Researcher: The target is the NADPH oxidoreductase of Hexamita inflata, or possibly one domain of it. The binder is a nanobody, and both chains are numbered straight through from their first residue.
Target: MKTIIVLFHPAPDKSHRNALIQSHLQQLHNITYHIISQQPFDPIYEQTLLKQFDRIIFQYPLYNYNIPGIGKLYLDAVLDKKLFRNKWLRIIITTGQPRMFYKTKLIQTVFKSWECVSELCGFVFEDPFVLFGLQKESKIIELKKILKR
Starting binder: DVQLVESGGGLVQAGGSLRVSCAASGRTSNLLIMGWFRQAPGKEREFVAAITVFGSNTYYADSVKGRFTISRDSAKNTVYLQMNSLKPEDTAVYYCAASKVSDYAKLDKPSTYDYWGQGTQVTVSS
Where on the target does the binder sit, and what holds it there?

Modeller: It sits along the target strand running from I31 to I36, with the loop around H29 at one end and helix residues Y45, E46, L49 and Q52 alongside. All of this is computed: the binding verdicts rest on how interfaces rate in predicted structures, not on measurements.

In the starting model, CDR3 does most of the work. The backbones of binder K100 and S102 pair with the target strand at Y33 and I35, V101 packs against Y33, and D103 lies on I35. Y104 covers H34 and I36 and hydrogen-bonds to E46, while K106 forms a salt bridge with D13. From CDR2, F54 rests on Y45, L49 and Q52. From CDR1, L32 touches T32, N30 bonds to the backbone of H29, and R27 packs on H29. This design is the first template.

Researcher: The first round joins S29K+N30D in CDR1 to K106E in CDR3. Is the variant worth pursuing for binding?

Modeller: No, it is predicted to bind far worse, so the template stays. Before the edits, the backbone of S29 bonds to target K2, the N30 side chain bonds to the backbone of H29, and K106 pairs with D13. Afterwards the model settles on no reliable pose, so no new contacts can be read. K106E probably hurts by setting a negative charge against D13's, but the three edits aren't separated.

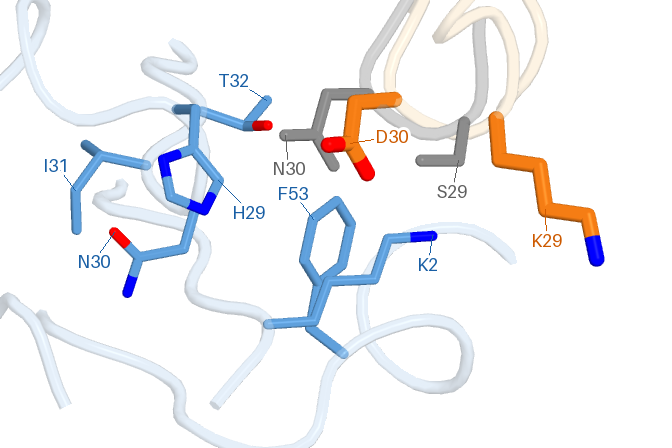
Binder edits N30D and S29K laid onto the earlier pose, with target K2, H29, N30, I31, T32 and F53; old side chains are gray, new ones orange and target residues blue. Only one of the repeated predictions is pictured each time, with dashes for its possible hydrogen bonds; some don't hold up in repeat predictions, and the text doesn't count them.

Researcher: Next is D103I, in CDR3. I'm tempted to drop it from the panel. Would that mean missing a better binder?

Modeller: No, drop it; predicted binding falls sharply, and the template is unchanged. D103 packs on target I35, and with isoleucine there the placement of the binder becomes uncertain. The contacts don't explain this, since an oily side chain might seem a fair match for I35. Losing the negative charge may be what matters.

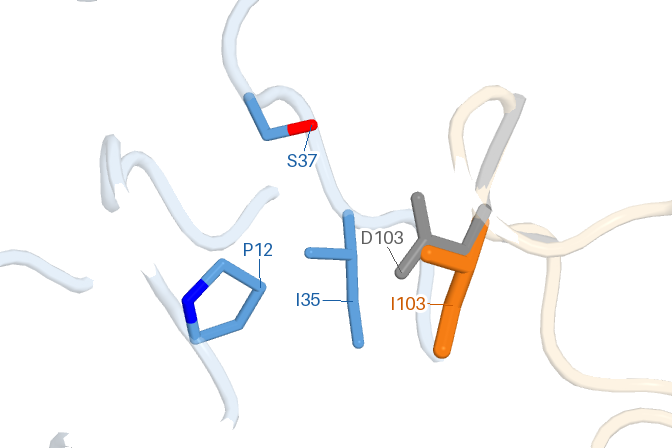
Binder edit D103I beside target P12, I35 and S37.

Researcher: Verdict on L32I, in CDR1?

Modeller: Beneficial, by prediction, and it becomes part of the template. L32 packs only on target T32, while I32 reaches T32, H34 and L49. Nearby, binder N30 now packs on the target's own N30, and its backbone bonds to T32. The two side chains are equally oily and have the same number of atoms, so the gain probably comes from shape.

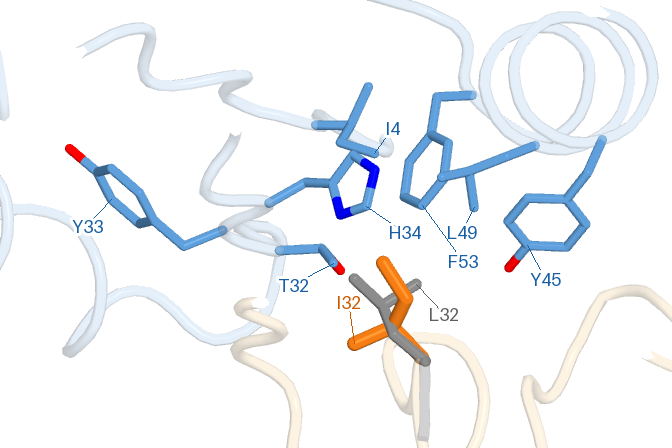
Binder edit L32I among target I4, T32, Y33, H34, Y45, L49 and F53.

Researcher: With I32 in place, would the binder bind better or worse after S102T, in CDR3?

Modeller: Better, the model suggests, so T102 is carried forward too. The residue's own contacts don't change: its backbone still pairs with target Y33 and I35, and it still hydrogen-bonds to H34. Elsewhere, binder N30 trades its bond to the H29 backbone for one to T32. Threonine adds one methyl group while keeping the hydroxyl, which may steady the strand pairing, though the contacts alone don't show why it helps.

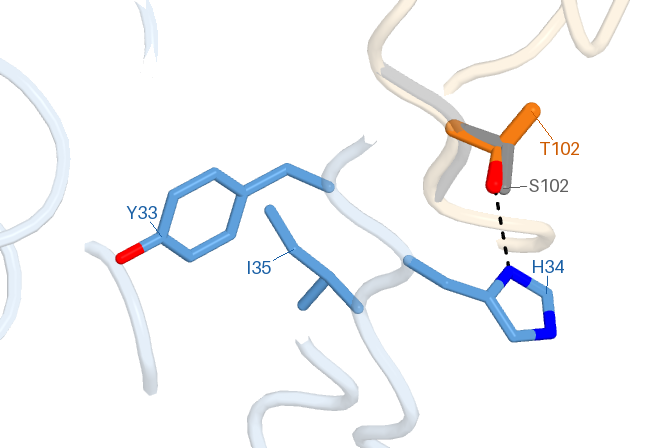
Binder edit S102T beside target Y33, H34 and I35.

Researcher: Now three CDR3 edits together, K100Q+D103L+Y104Q. Would you expect them to destabilise the binder–target complex?

Modeller: Yes, the complex is predicted to be strongly destabilised, and the template stands. It has the K100 side chain bonded to the backbone of target L28, D103 on I35, and Y104 on H34 and I36 with its bond to E46. With all three replaced, no trustworthy pose emerges. The set removes two charges and an aromatic ring, any of which could matter, and this round can't say which does.

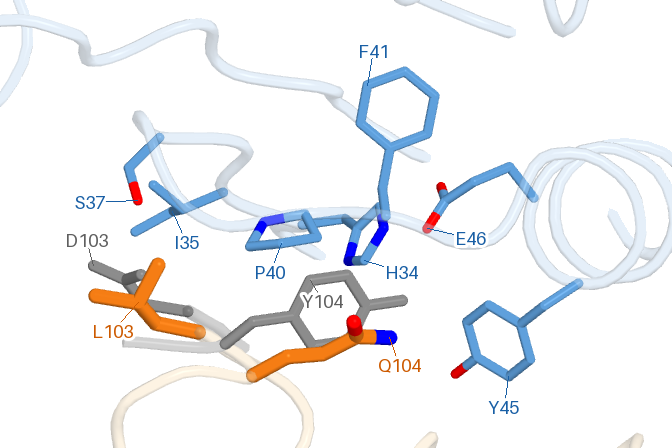
Binder edits Y104Q and D103L among target H34, I35, S37, P40, F41, Y45 and E46.

Researcher: Take position 104 alone, then. Is Y104N worth pursuing for binding?

Modeller: No, it is predicted to bind far worse, and the template holds. N104 still packs on target I36, pairs through its backbone with I35 and bonds to the backbone of S37. What goes is the packing on H34 and the bond to E46. Binder F54 also loses its backbone bond to Y45, although R27 and D103 gain bonds to H29 and S37. The likely reason is that asparagine is too small to replace the tyrosine ring.

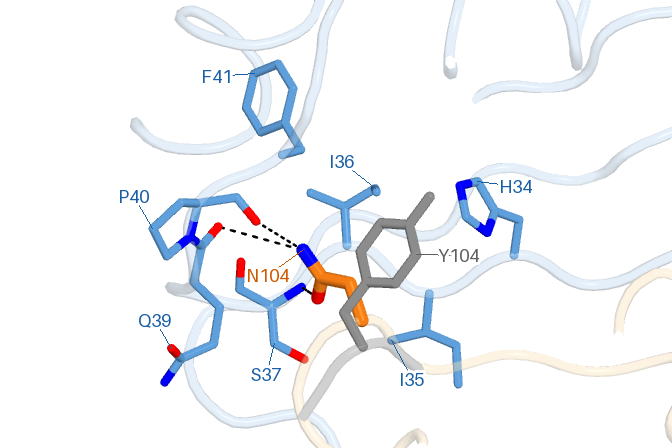
Binder edit Y104N among target H34, I35, I36, S37, Q39, P40 and F41.

Researcher: Back in CDR1, I'm tempted to drop I32V from the panel. Would that mean missing a better binder?

Modeller: No, drop it; binding is predicted to decline, and I32 stays. V32 keeps only target T32, giving up H34 and L49. Binder N30 returns to the backbone of H29 and no longer packs on the target's N30, and F54 loses its backbone bond to Y45. Valine is one carbon shorter, which probably leaves it short of H34 and L49.

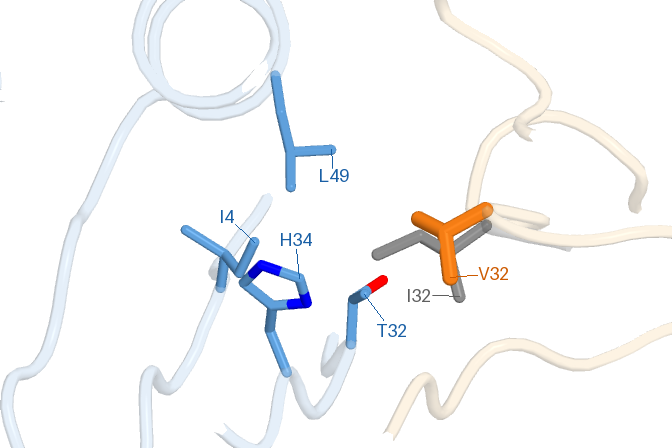
Binder edit I32V beside target I4, T32, H34 and L49.

Researcher: Verdict on N30L+F54R+T102V, one edit in each CDR?

Modeller: Detrimental, and by a wide margin in the prediction, so the template doesn't move. In it, N30 bonds to target T32, F54 packs on L49, Q52 and F53, and T102 bonds to H34. The triple variant gives no dependable pose. N30L and T102V remove polar groups that make hydrogen bonds, while F54R puts a charge where an oily ring was. Any of these could plausibly hurt, but their shares can't be told apart.

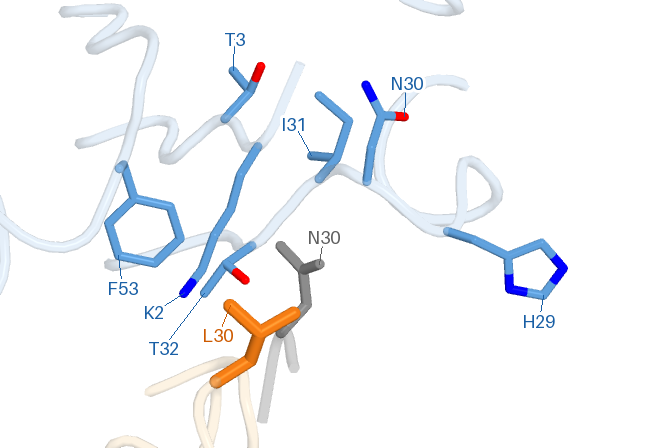
Binder edit N30L among target K2, T3, H29, N30, I31, T32 and F53.

Researcher: Would the binder bind better or worse after V101I, in CDR3?

Modeller: Neither; binding is predicted to be about the same, and the template keeps V101. I101 holds the packing on target Y33 and adds Q26, while binder R27 gains a bond to H29. Isoleucine is just a slightly longer relative of valine, so the site seems to tolerate the extra carbon without rewarding it.

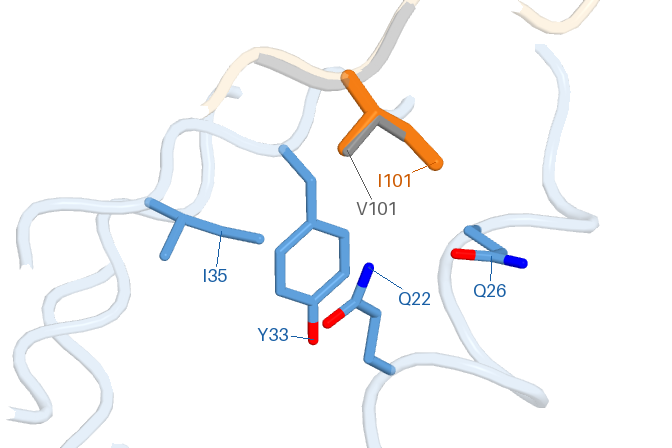
Binder edit V101I beside target Q22, Q26, Y33 and I35.

Researcher: Would you expect I32Y, in CDR1, to destabilise the complex?

Modeller: Yes, strongly so in the prediction, and the template still carries I32. That isoleucine packs on target T32, H34 and L49; with tyrosine, the model can't place the binder with any certainty. A bulky ring is probably too large for a spot that isoleucine fills well.

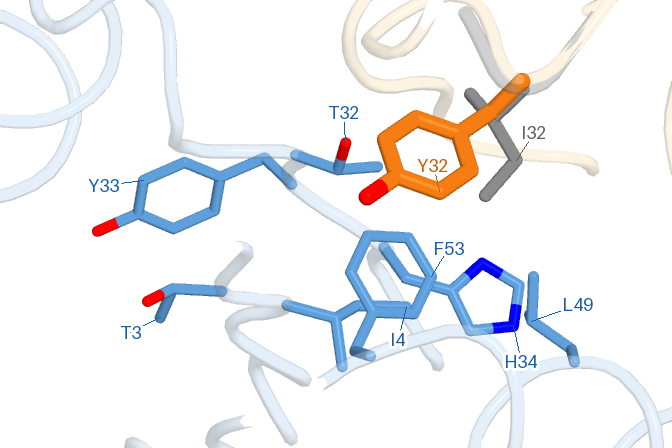
Binder edit I32Y laid onto the earlier pose, with target T3, I4, T32, Y33, H34, L49 and F53.

Researcher: Is G55P, in CDR2, worth pursuing for binding?

Modeller: No, predicted binding is far worse, and the template keeps its glycine. G55 makes only slight contact with target Y45. P55 packs on Q22 instead, but in a model where the whole binder has moved to a different pose. Proline is rigid where glycine is flexible, so the loop probably can't keep its old shape.

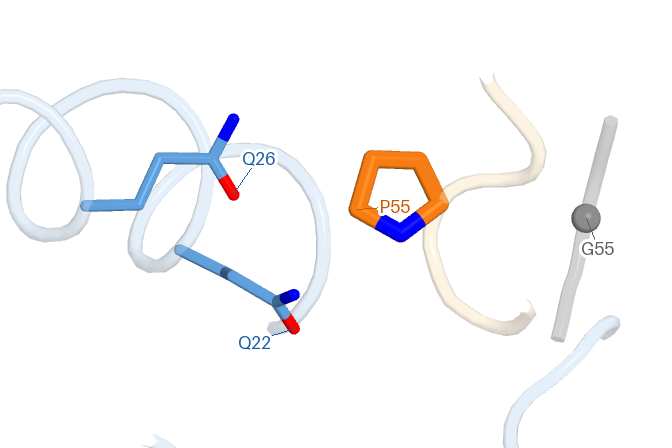
Binder edit G55P near target Q22 and Q26, with the old binder laid onto the new pose.

Researcher: I'm tempted to drop R27K+D103N+Y104R from the panel. Would that mean missing a better binder?

Modeller: No, drop it; binding is predicted to fall steeply, and the template remains. There, R27 packs on target H29, D103 on I35, and Y104 on H34 and I36 with its bond to E46. The variant yields no clear pose. R27K keeps its positive charge, whereas D103N loses a negative one and Y104R loses the ring. Those last two look the likelier culprits, but nothing here isolates them.

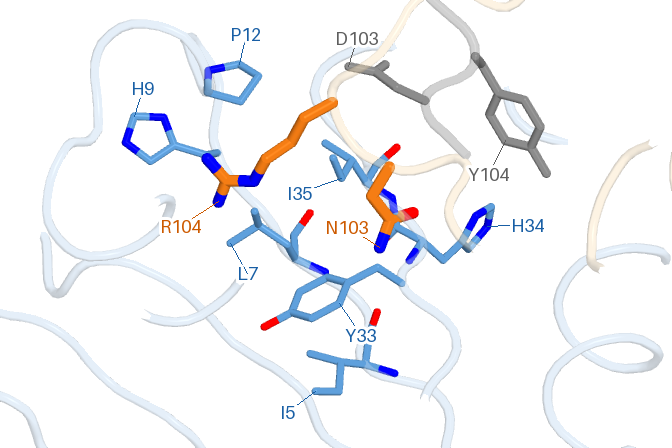
Binder edits Y104R and D103N laid onto the earlier pose, with target I5, L7, H9, P12, Y33, H34 and I35.

Researcher: Verdict on Y104W, which keeps an aromatic ring at that position?

Modeller: Detrimental, with a large predicted loss, so Y104 stays in the template. W104 still packs on target H34 and bonds to E46, and it picks up Y45, but it gives up I36. Binder I32 also loses H34, while R27 gains a bond to H29. Tryptophan's extra bulk may crowd the site, though these contacts don't account for so large a drop.

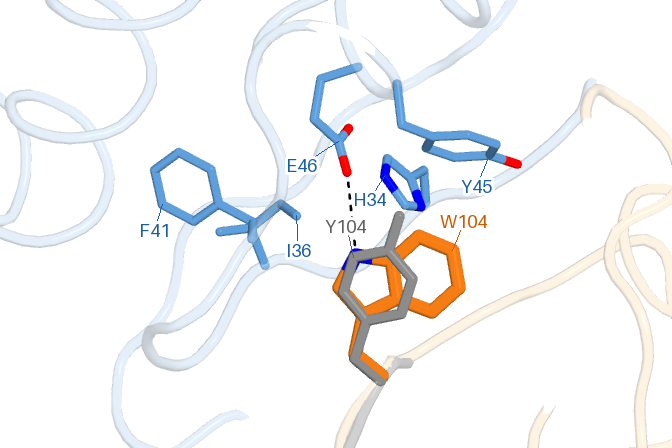
Binder edit Y104W among target H34, I36, F41, Y45 and E46.

Researcher: Would the binder bind better or worse after Y104D?

Modeller: Worse, according to the model, and the template is kept. D104 is well connected: it pairs through its backbone with target I35, packs on I36 and S37, and bonds to S37 and to the backbone of Q38. It loses H34 and E46, however. The new polar bonds probably don't make up for the missing ring.

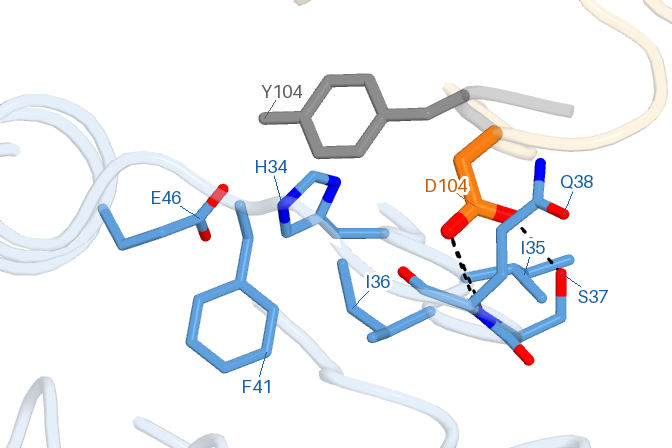
Binder edit Y104D among target H34, I35, I36, S37, Q38, F41 and E46.

Researcher: Would you expect V101L, in CDR3, to destabilise the complex?

Modeller: Yes, it is likely destabilised, by prediction, and V101 remains. L101 keeps target Y33 and even adds I35, so the contacts don't explain the loss. One possibility is shape: valine and isoleucine branch right beside the backbone, and leucine branches one carbon further out.

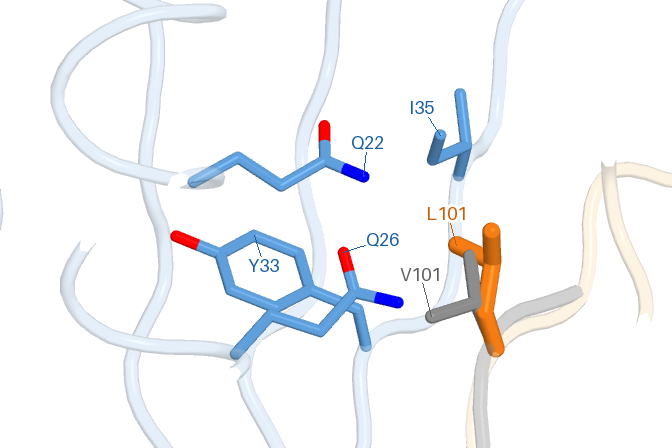
Binder edit V101L beside target Q22, Q26, Y33 and I35.

Researcher: Is F54I+T112S+D114N worth pursuing for binding? The first edit is in CDR2, the others late in CDR3.

Modeller: Yes, it is predicted to bind better, and all three edits enter the template. I54 keeps its backbone bond to target Y45 and its packing on L49 and Q52, giving up only F53. Positions 112 and 114 have no lasting target contact before or after. The smaller oily side chain may simply fit well, but the credit can't be divided among the three.

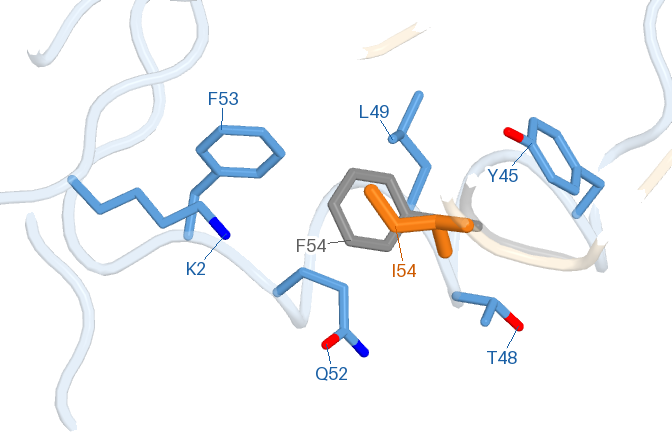
Binder edit F54I among target K2, Y45, T48, L49, Q52 and F53.

Researcher: Which design comes out best overall, and what does this target want from a binder?

Modeller: The current template does, carrying L32I+S102T+F54I+T112S+D114N. It is predicted to bind far better than the starting design, with a confidently modelled interface.
Best design: DVQLVESGGGLVQAGGSLRVSCAASGRTSNLIIMGWFRQAPGKEREFVAAITVIGSNTYYADSVKGRFTISRDSAKNTVYLQMNSLKPEDTAVYYCAASKVTDYAKLDKPSSYNYWGQGTQVTVSS

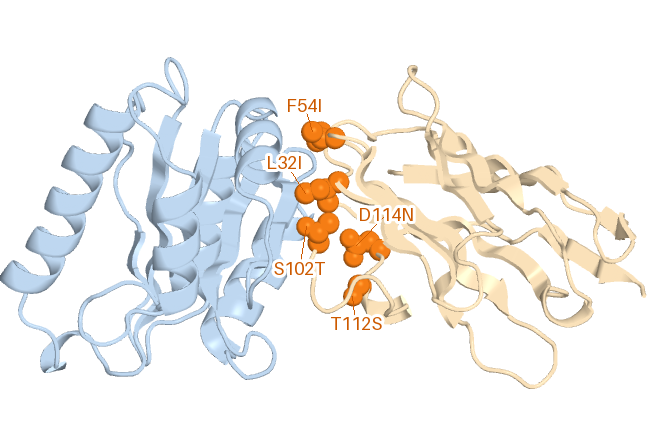
The whole final complex, with the target pale blue, the binder pale orange and the side chains changed from the start shown as orange spheres.

The predictions favor a CDR3 that pairs with the target strand at Y33 and I35. Position 104 wants tyrosine: asparagine, aspartate and tryptophan each lose on their own, so neither polar bonds nor just any aromatic ring will do. Position 101 wants a side chain branched beside the backbone, valine or isoleucine, rather than leucine. Threonine beats serine at 102. Aspartate should stay at 103, where isoleucine alone is very costly.

In CDR1, position 32 wants isoleucine; leucine, valine and tyrosine all fare worse. In CDR2, keep glycine at 55, and keep 54 oily: isoleucine arrives there with a gain and arginine with a loss, though both come with other edits.

Some advice is less certain because those edits were only tried in groups. Keeping asparagine at 30 and lysine at 106, opposite target D13, looks prudent. Avoid reversing that charge, stiffening the CDR2 loop, or trading Y104 for another side chain just because it offers new contacts.